Reading a nanobody interface on an Acidianus HEPN protein

A tyrosine, set among leucines and a methionine, marks a mostly helical site on the target, a HEPN domain-containing protein from Acidianus. The binder is a nanobody, numbered sequentially along its chain rather than by an antibody scheme. All structures here are modeled, so every effect on binding is a prediction, not a measurement.

Target sequence: MMLIRTSAEIYLEEADEFLNKGDLVDACEKYYKAARESIILLAYKYNIHGDNIEDIVTKLAEILGDNIISYWAGASLLYTARKELDAELIKMYRQDVVELVNLANEKFNS

Starting nanobody: QVQLQESGGGLVQPGGSLRLSCAASGSISGISFNGWYRQVPGKERELVATISFNGRAKFADSARGRFTISRGNAKNTVYLQMNNLKPEDTAVYYCWSFKLGGFPYFTWGQGTQVTVSS

Predicted complex (target, then binder):
């Protein structure tokens, strides 16, 4: 059975391409899109509604564990500080985005 | 507005330990990240370690297994515990802070010298 690639996985691949090219601002923007899409997919899976994405993340954490708050915070760092970050710090917090993408893929395909 | 002050640097022999402190003078509540870079004169800065508001730590390869990072009371202070120090750890260590919604949202300290010499 072929698993369906999520839009979050596609954004993650695009972000990695920008990072490899040294396009750090574009990479951060795409990492954030991947993270945001992952939250949206999880919200649909668990029928979670909220006033904003942070509200949704808080509610998802009650079901999936507090790590999701930390992963979302890492993605938020990448986006907010995208003009200030070097590649080392981006790579370090890229892993938080990867965790969100993997979680969404796991739950969406289960 | 956050201002940062490092302390705890000094001279230490190989194999020794030091604990660096980074004290914040402003509010650090909410979503924040802190960390350490180091710089040898004439070379690019090197990321050492980071810690998120929830205490989740991340380490560069050069630090993994030897260094730990933690927060103190009310999250106003960040500590870098450096164990099994080597001459290549000699550098000026700078702390930094990021605060979501802050102004400025990214702040650097003044640096503290760590010298590992036999």
């Amino acid at each position: 059975m072929m698993l369906i690639r999520t839009s979050a996985e596609i954004y993650l691949e695009e972000a990695d391409e920008f990072l490899n090219k040294g396009d750090l601002v574009d990479a951060c923007e795409k990492y954030y899109k991947a993270a945001r899409e992952s939250i949206i997919l999880l919200a649909y899976k668990y029928n979670i509604h909220g006033d904003n994405i942070e509200d949704i993340v808080t509610k998802l954490a009650e079901i999936l564990g507090d790590n999701i708050i930390s992963y979302w915070a890492g993605a938020s760092l990448l986006y907010t500080a995208r003009k200030e970050l070097d590649a080392e710090l981006i790579k370090m917090y890229r892993q938080d985005v990867v965790e969100l993408v993997n979680l969404a893929n796991e739950k969406f395909n289960s | 507005q956050v201002q940062l002050q490092e302390s705890g640097g000094g001279l230490v022999q190989p194999g020794g330990s030091l604990r660096l402190s980074c004290a914040a003078s402003g509010s650090i509540s909410g979503i924040s990240f802190n960390g350490w870079y180091r710089q040898v004169p004439g070379k690019e800065r090197e990321l050492v370690a980071t810690i998120s508001f929830n205490g989740r730590a991340k380490f560069a390869d050069s630090a993994r297994g030897r260094f730990t990072i933690s927060r103190g009371n009310a999250k106003n202070t960040v500590y870098l515990q450096m164990n099994n120090l080597k001459p290549e750890d000699t550098a000026v260590y700078y702390c930094w802070s990021f605060k979501l919604g802050g102004f400025p949202y990214f702040t650097w300290g003044q640096g503290t010298q760590v010298t590992v010499s036999s």

Each mutant carries replacements in the nanobody and is compared with the running best, initially the starting design.

Thr50 to Met and Phe53 to Leu, both in CDR2, are together predicted to be severely damaging. Thr50 originally lies against the target's Met92 and Tyr93 and hydrogen-bonds to that tyrosine, while Phe53 covers target Ala73. The mutant cannot be placed reliably, so its contacts are unknown and neither replacement can be singled out.

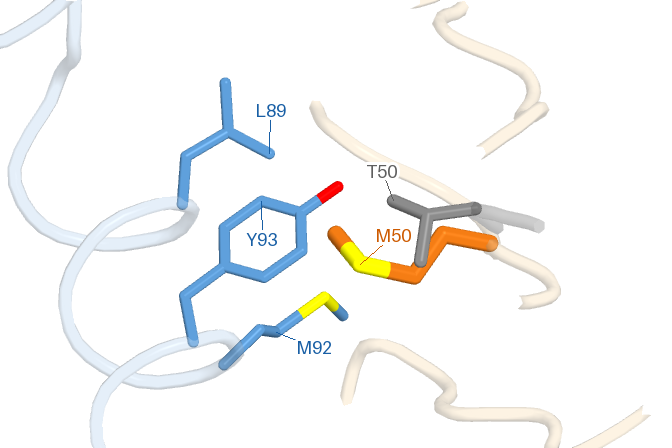
Thr50 to Met near target Leu89, Met92 and Tyr93, with the old side chain gray, the new one orange and target residues blue. Each close-up shows one of several predicted models, with close polar atoms joined by dashes; the discussion ignores those that don't recur across predictions.

With Trp96 to Leu in CDR3, predicted affinity decreases sharply. The tryptophan rests on target Leu89, whereas leucine finds no lasting partner, probably because it is too short. A new contact between binder Phe106 and target Leu85 does not compensate.

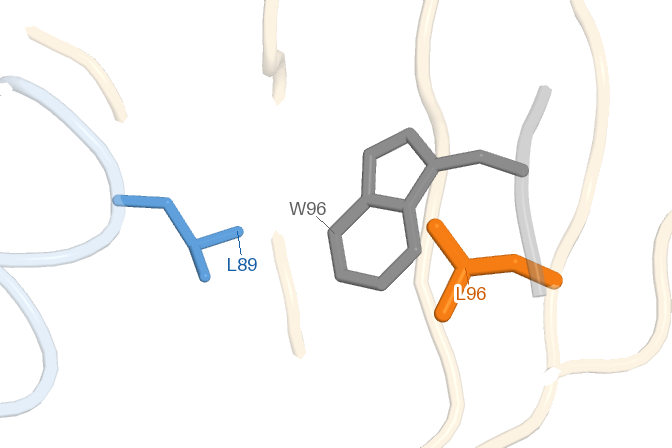
Trp96 to Leu beside target Leu89.

Asn54 to Gly in CDR2, combined with Gly102 to Arg in CDR3, is predicted to be advantageous. Position 54 gives up a hydrogen bond to target Ser70, and position 102 has no consistent contact before or after. Binder Phe106 gains target Leu85, while binder Phe53 and Tyr105 lose target Ala73 and Ala81, respectively. These contacts do not explain the gain, and both replacements enter the running best.

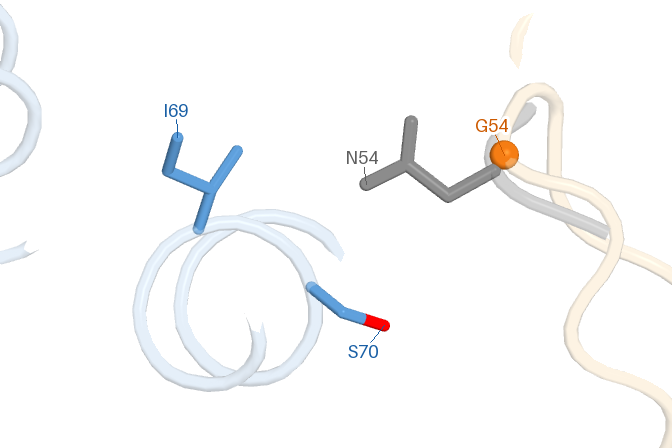
Asn54 to Gly near target Ile69 and Ser70.

Leu100 to Ile in CDR3 brings a large decrease in predicted affinity. Leucine sits on the target's Ser76 and Thr80; isoleucine keeps Ser76 but trades Thr80 for Trp72 and Ala73. Binder Arg45 also gains a salt bridge to target Glu84. The contacts hardly account for such a loss, though isoleucine branches closer to the backbone and may suit this loop poorly.

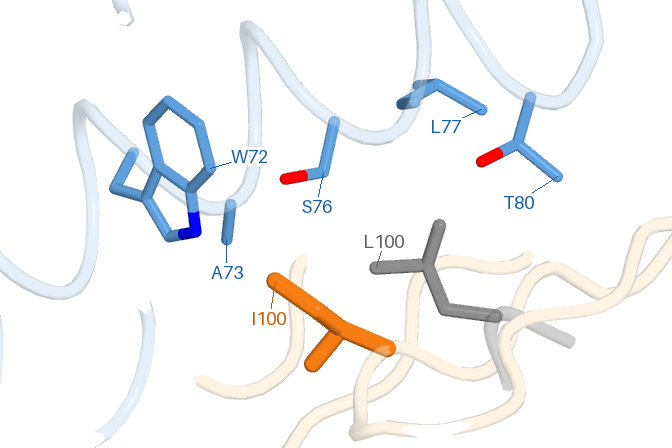
Leu100 to Ile with target Trp72, Ala73, Ser76, Leu77 and Thr80.

Phe98 to Asn, also in CDR3, is predicted to be damaging. The ring spans target Leu77, Thr80 and Ala81. Asparagine retains Leu77 and hydrogen-bonds to Thr80 but loses Ala81, and binder Phe106 leaves target Leu85. A small polar group seems a poor substitute for broad nonpolar cover.

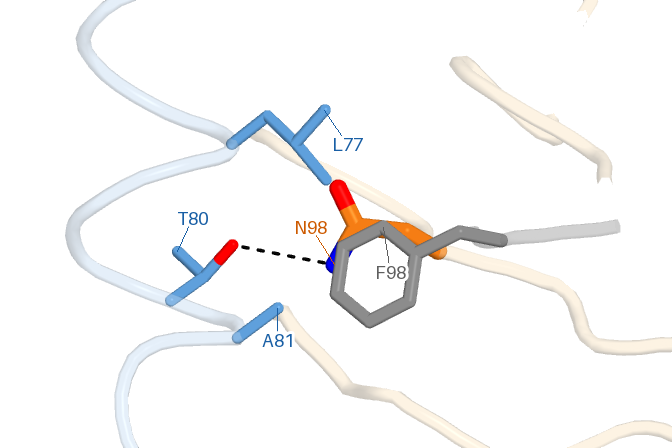
Phe98 to Asn over target Leu77, Thr80 and Ala81.

For Phe106 to Lys in CDR3, predicted affinity decreases steeply. Phenylalanine lies across target Ala81, Glu84 and Leu85, while lysine meets only Glu84, hydrogen-bonding to its backbone without forming a salt bridge. Among other rearrangements, binder Phe98 slides from target Leu77 and Thr80 toward Glu84, suggesting that the ring at 106 also supports its neighbors.

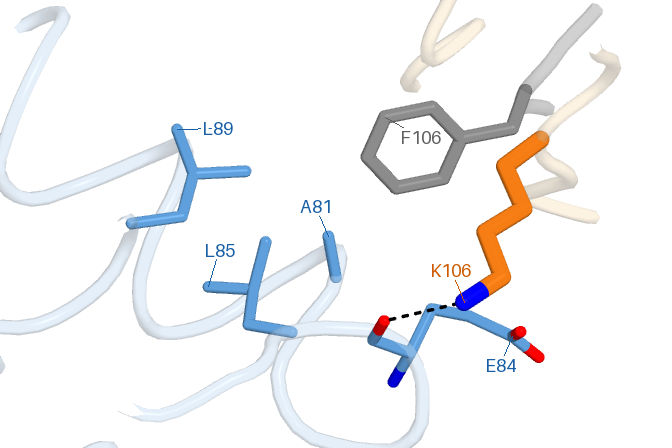
Phe106 to Lys with target Ala81, Glu84, Leu85 and Leu89.

Leu100 to Ser is predicted to be highly damaging. Serine loses leucine's hold on target Ser76 and Thr80 and finds nothing in exchange, while binder Phe106 swaps target Ala81 for Leu89. Taken with the isoleucine mutant, this suggests that both size and shape matter here.

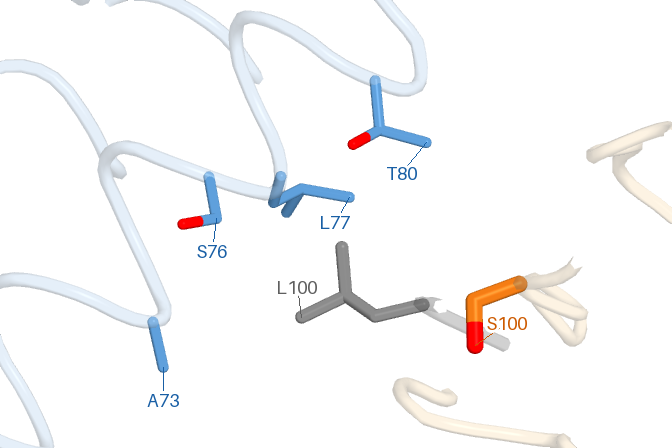
Leu100 to Ser near target Ala73, Ser76, Leu77 and Thr80.

When Phe106 goes to Asp, predicted affinity decreases greatly. The ring's contacts with target Ala81, Glu84 and Leu85 all vanish, and binder Tyr37 no longer leans on target Asp86. Repulsion from Glu84 may contribute, but since lysine also fares badly, the missing nonpolar ring is the likelier shared cause.

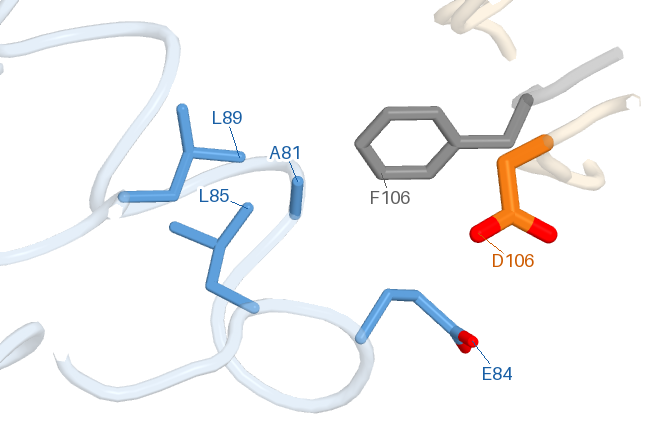
Phe106 to Asp with target Ala81, Glu84, Leu85 and Leu89.

Phe98 to Leu is predicted to be damaging. Leucine touches target Leu77, Thr80 and Ala81 just as phenylalanine does, yet binder Phe106 again loses target Leu85. Both smaller side chains tried at 98 share that effect, so the ring's bulk may help position Phe106.

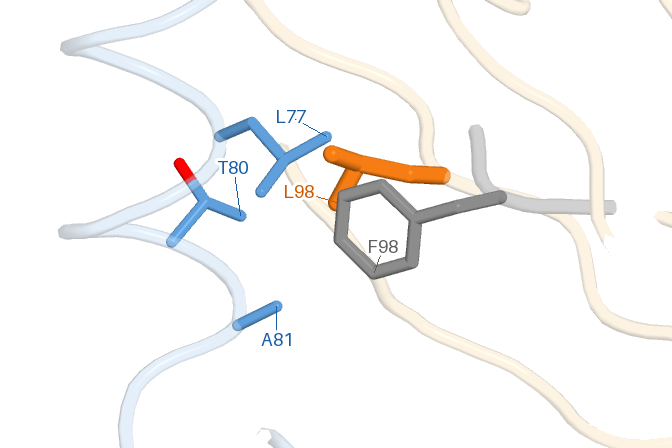
Phe98 to Leu over target Leu77, Thr80 and Ala81.

With Phe33 to Tyr in CDR1, predicted affinity increases. The ring stays against target Ala73, Leu77 and Tyr93, and the residue gains a hydrogen bond to the backbone of target Ser70. Adding a polar contact without sacrificing packing plausibly explains the gain in this setting. Tyr33 joins the running best.

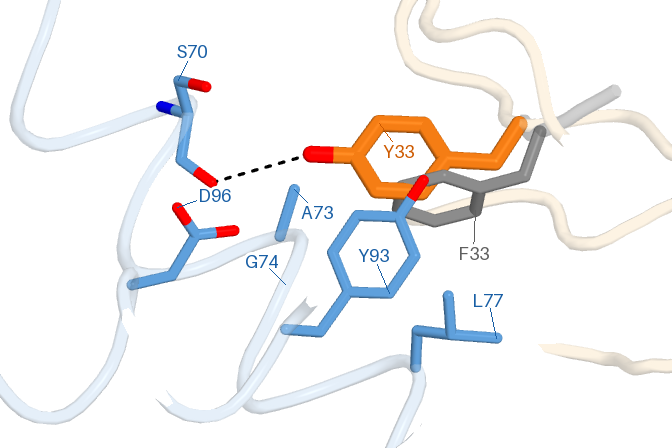
Phe33 to Tyr among target Ser70, Ala73, Gly74, Leu77, Tyr93 and Asp96.

Phe53 to Tyr together with Leu100 to Gln is predicted to be damaging. In the running best, Phe53 now touches target Ser70, and Leu100 touches target Trp72 and Ala73. Tyr53 has no stable partner, while Gln100 hydrogen-bonds to target Thr80. The nanobody also shifts: its Arg45 forms a salt bridge with target Asp86, but its Tyr33 loses target Ser70 and Ala73. Either replacement could be responsible.

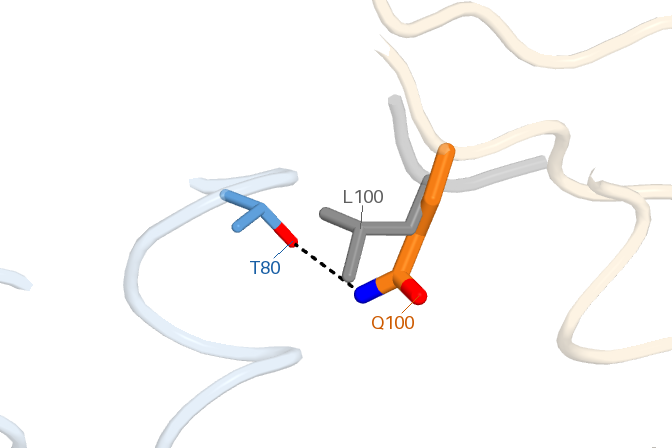
Leu100 to Gln near target Thr80, with the old binder laid onto the new pose.

Arg102 to Val causes a large decrease in predicted affinity. Arginine only grazes the target's Asn52 and Glu54, and valine makes no persistent contact. The nanobody shifts much as in the preceding mutant, with the same losses at its Tyr33. A long, positive side chain near acidic Glu54 may help orient the binder, although such faint contact leaves this uncertain.

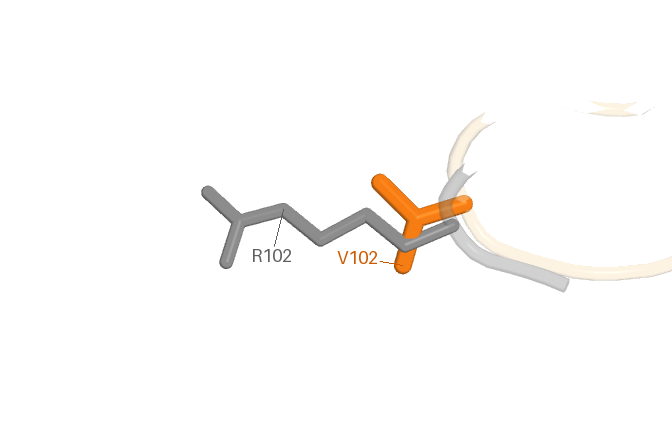
Arg102 to Val, with the old binder laid onto the new pose and no target residue close enough to draw.

Ser32 to Tyr in CDR1 is predicted to be advantageous. Serine has no regular partner, whereas tyrosine reaches target Ala73, whose small methyl group presumably leaves room for a ring. Binder Arg102 settles against target Asn52, and binder Pro104 against target Thr80. Meanwhile, binder Tyr33 loses its hydrogen bond to target Ser70, and binder Leu100 leaves target Trp72. Tyr32 is carried into the running best.

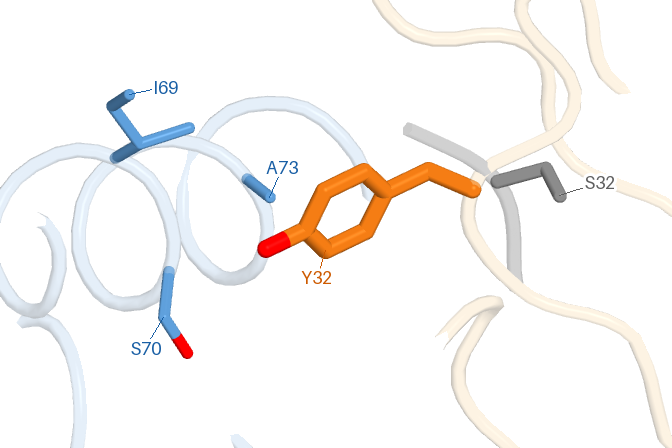
Ser32 to Tyr beside target Ile69, Ser70 and Ala73.

On changing Tyr32 to Ile, predicted affinity decreases. Both side chains touch target Ala73, so the contacts alone do not explain the difference. Since serine also does less well, a broad ring may cover this surface better than a smaller side chain can.

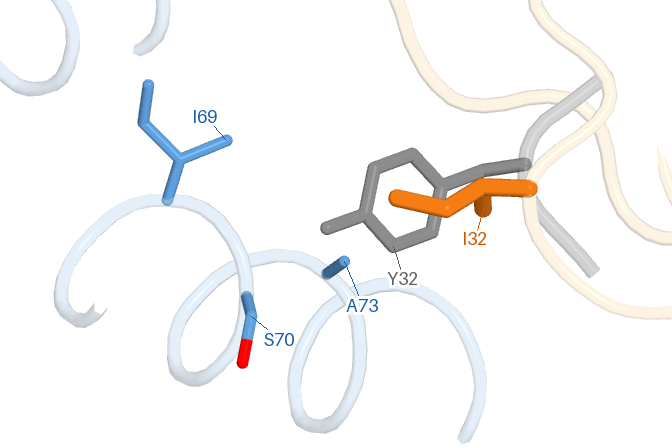
Tyr32 to Ile beside target Ile69, Ser70 and Ala73.

Returning Tyr33 to Phe is predicted to be tolerated, with essentially no change. Phenylalanine keeps target Ala73, Leu77 and Tyr93 and adds Gly74, while binder Tyr32 picks up target Ser70. The hydroxyl's hydrogen bond is already absent from the running best, which may be why it is not missed: a replacement's value can depend on its neighbors. Tyr33 stays.

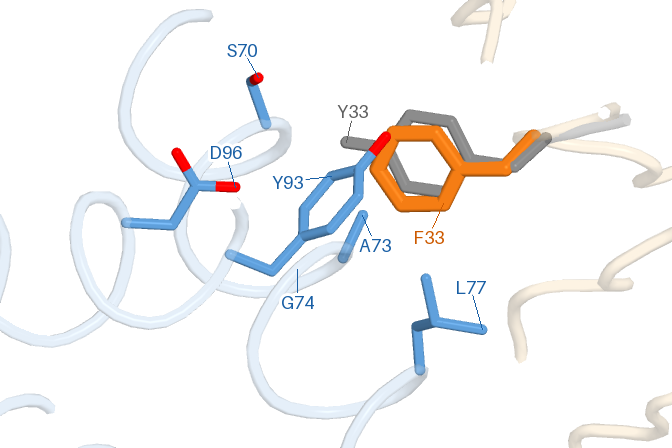
Tyr33 to Phe among target Ser70, Ala73, Gly74, Leu77, Tyr93 and Asp96.

Gly101 to Ser with Arg102 to Tyr, both in CDR3, is predicted to be very damaging. Gly101 brushes target Glu54 and Arg102 rests on target Asn52, but neither new residue keeps a contact. Losing arginine fits the valine result, though losing glycine's flexibility could matter too.

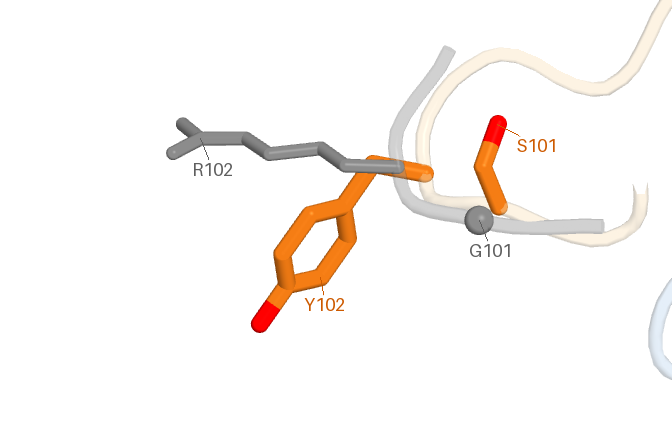
Gly101 to Ser and Arg102 to Tyr, with the old binder laid onto the new pose and no target residue close enough to draw.

The best design overall combines Ser32 to Tyr, Phe33 to Tyr, Asn54 to Gly and Gly102 to Arg. It is predicted to be far better than the start, and its interface is modeled with confidence.

Final nanobody: QVQLQESGGGLVQPGGSLRLSCAASGSISGIYYNGWYRQVPGKERELVATISFGGRAKFADSARGRFTISRGNAKNTVYLQMNNLKPEDTAVYYCWSFKLGRFPYFTWGQGTQVTVSS

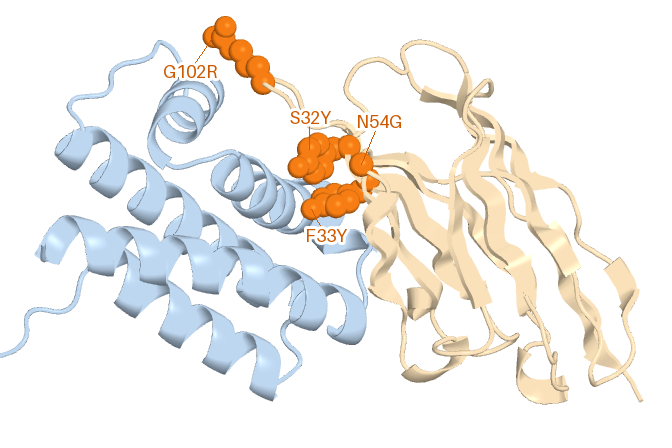
The whole final complex, with the target pale blue, the binder pale orange and side chains that differ from the start as orange spheres.

Against this target, the predictions favor large nonpolar side chains laid across the helices. In CDR1, that means Tyr32 over target Ala73 and, alongside it, either Tyr or Phe at 33 against target Ala73, Leu77 and Tyr93. In CDR3, they favor Trp96 on target Leu77 and Leu89, Phe98 on target Ser76, Leu77 and Thr80, and Phe106 on target Leu77, Ala81 and Glu84. Position 100 prefers leucine, and position 102 arginine, near target Asn52.

Binder Tyr37, Leu47 and Trp108, never varied, add modeled packing and hydrogen bonds around target Glu84 to Met92. Binder Thr50, varied only in a pair, hydrogen-bonds to target Tyr93. The predictions argue against shrinking the rings at 32, 96 and 98, putting either charge at 106, or giving up Leu100 or Arg102. Even a replacement that stays hydrophobic or adds a hydrogen bond can lower predicted affinity, apparently because shape matters as much as chemical class.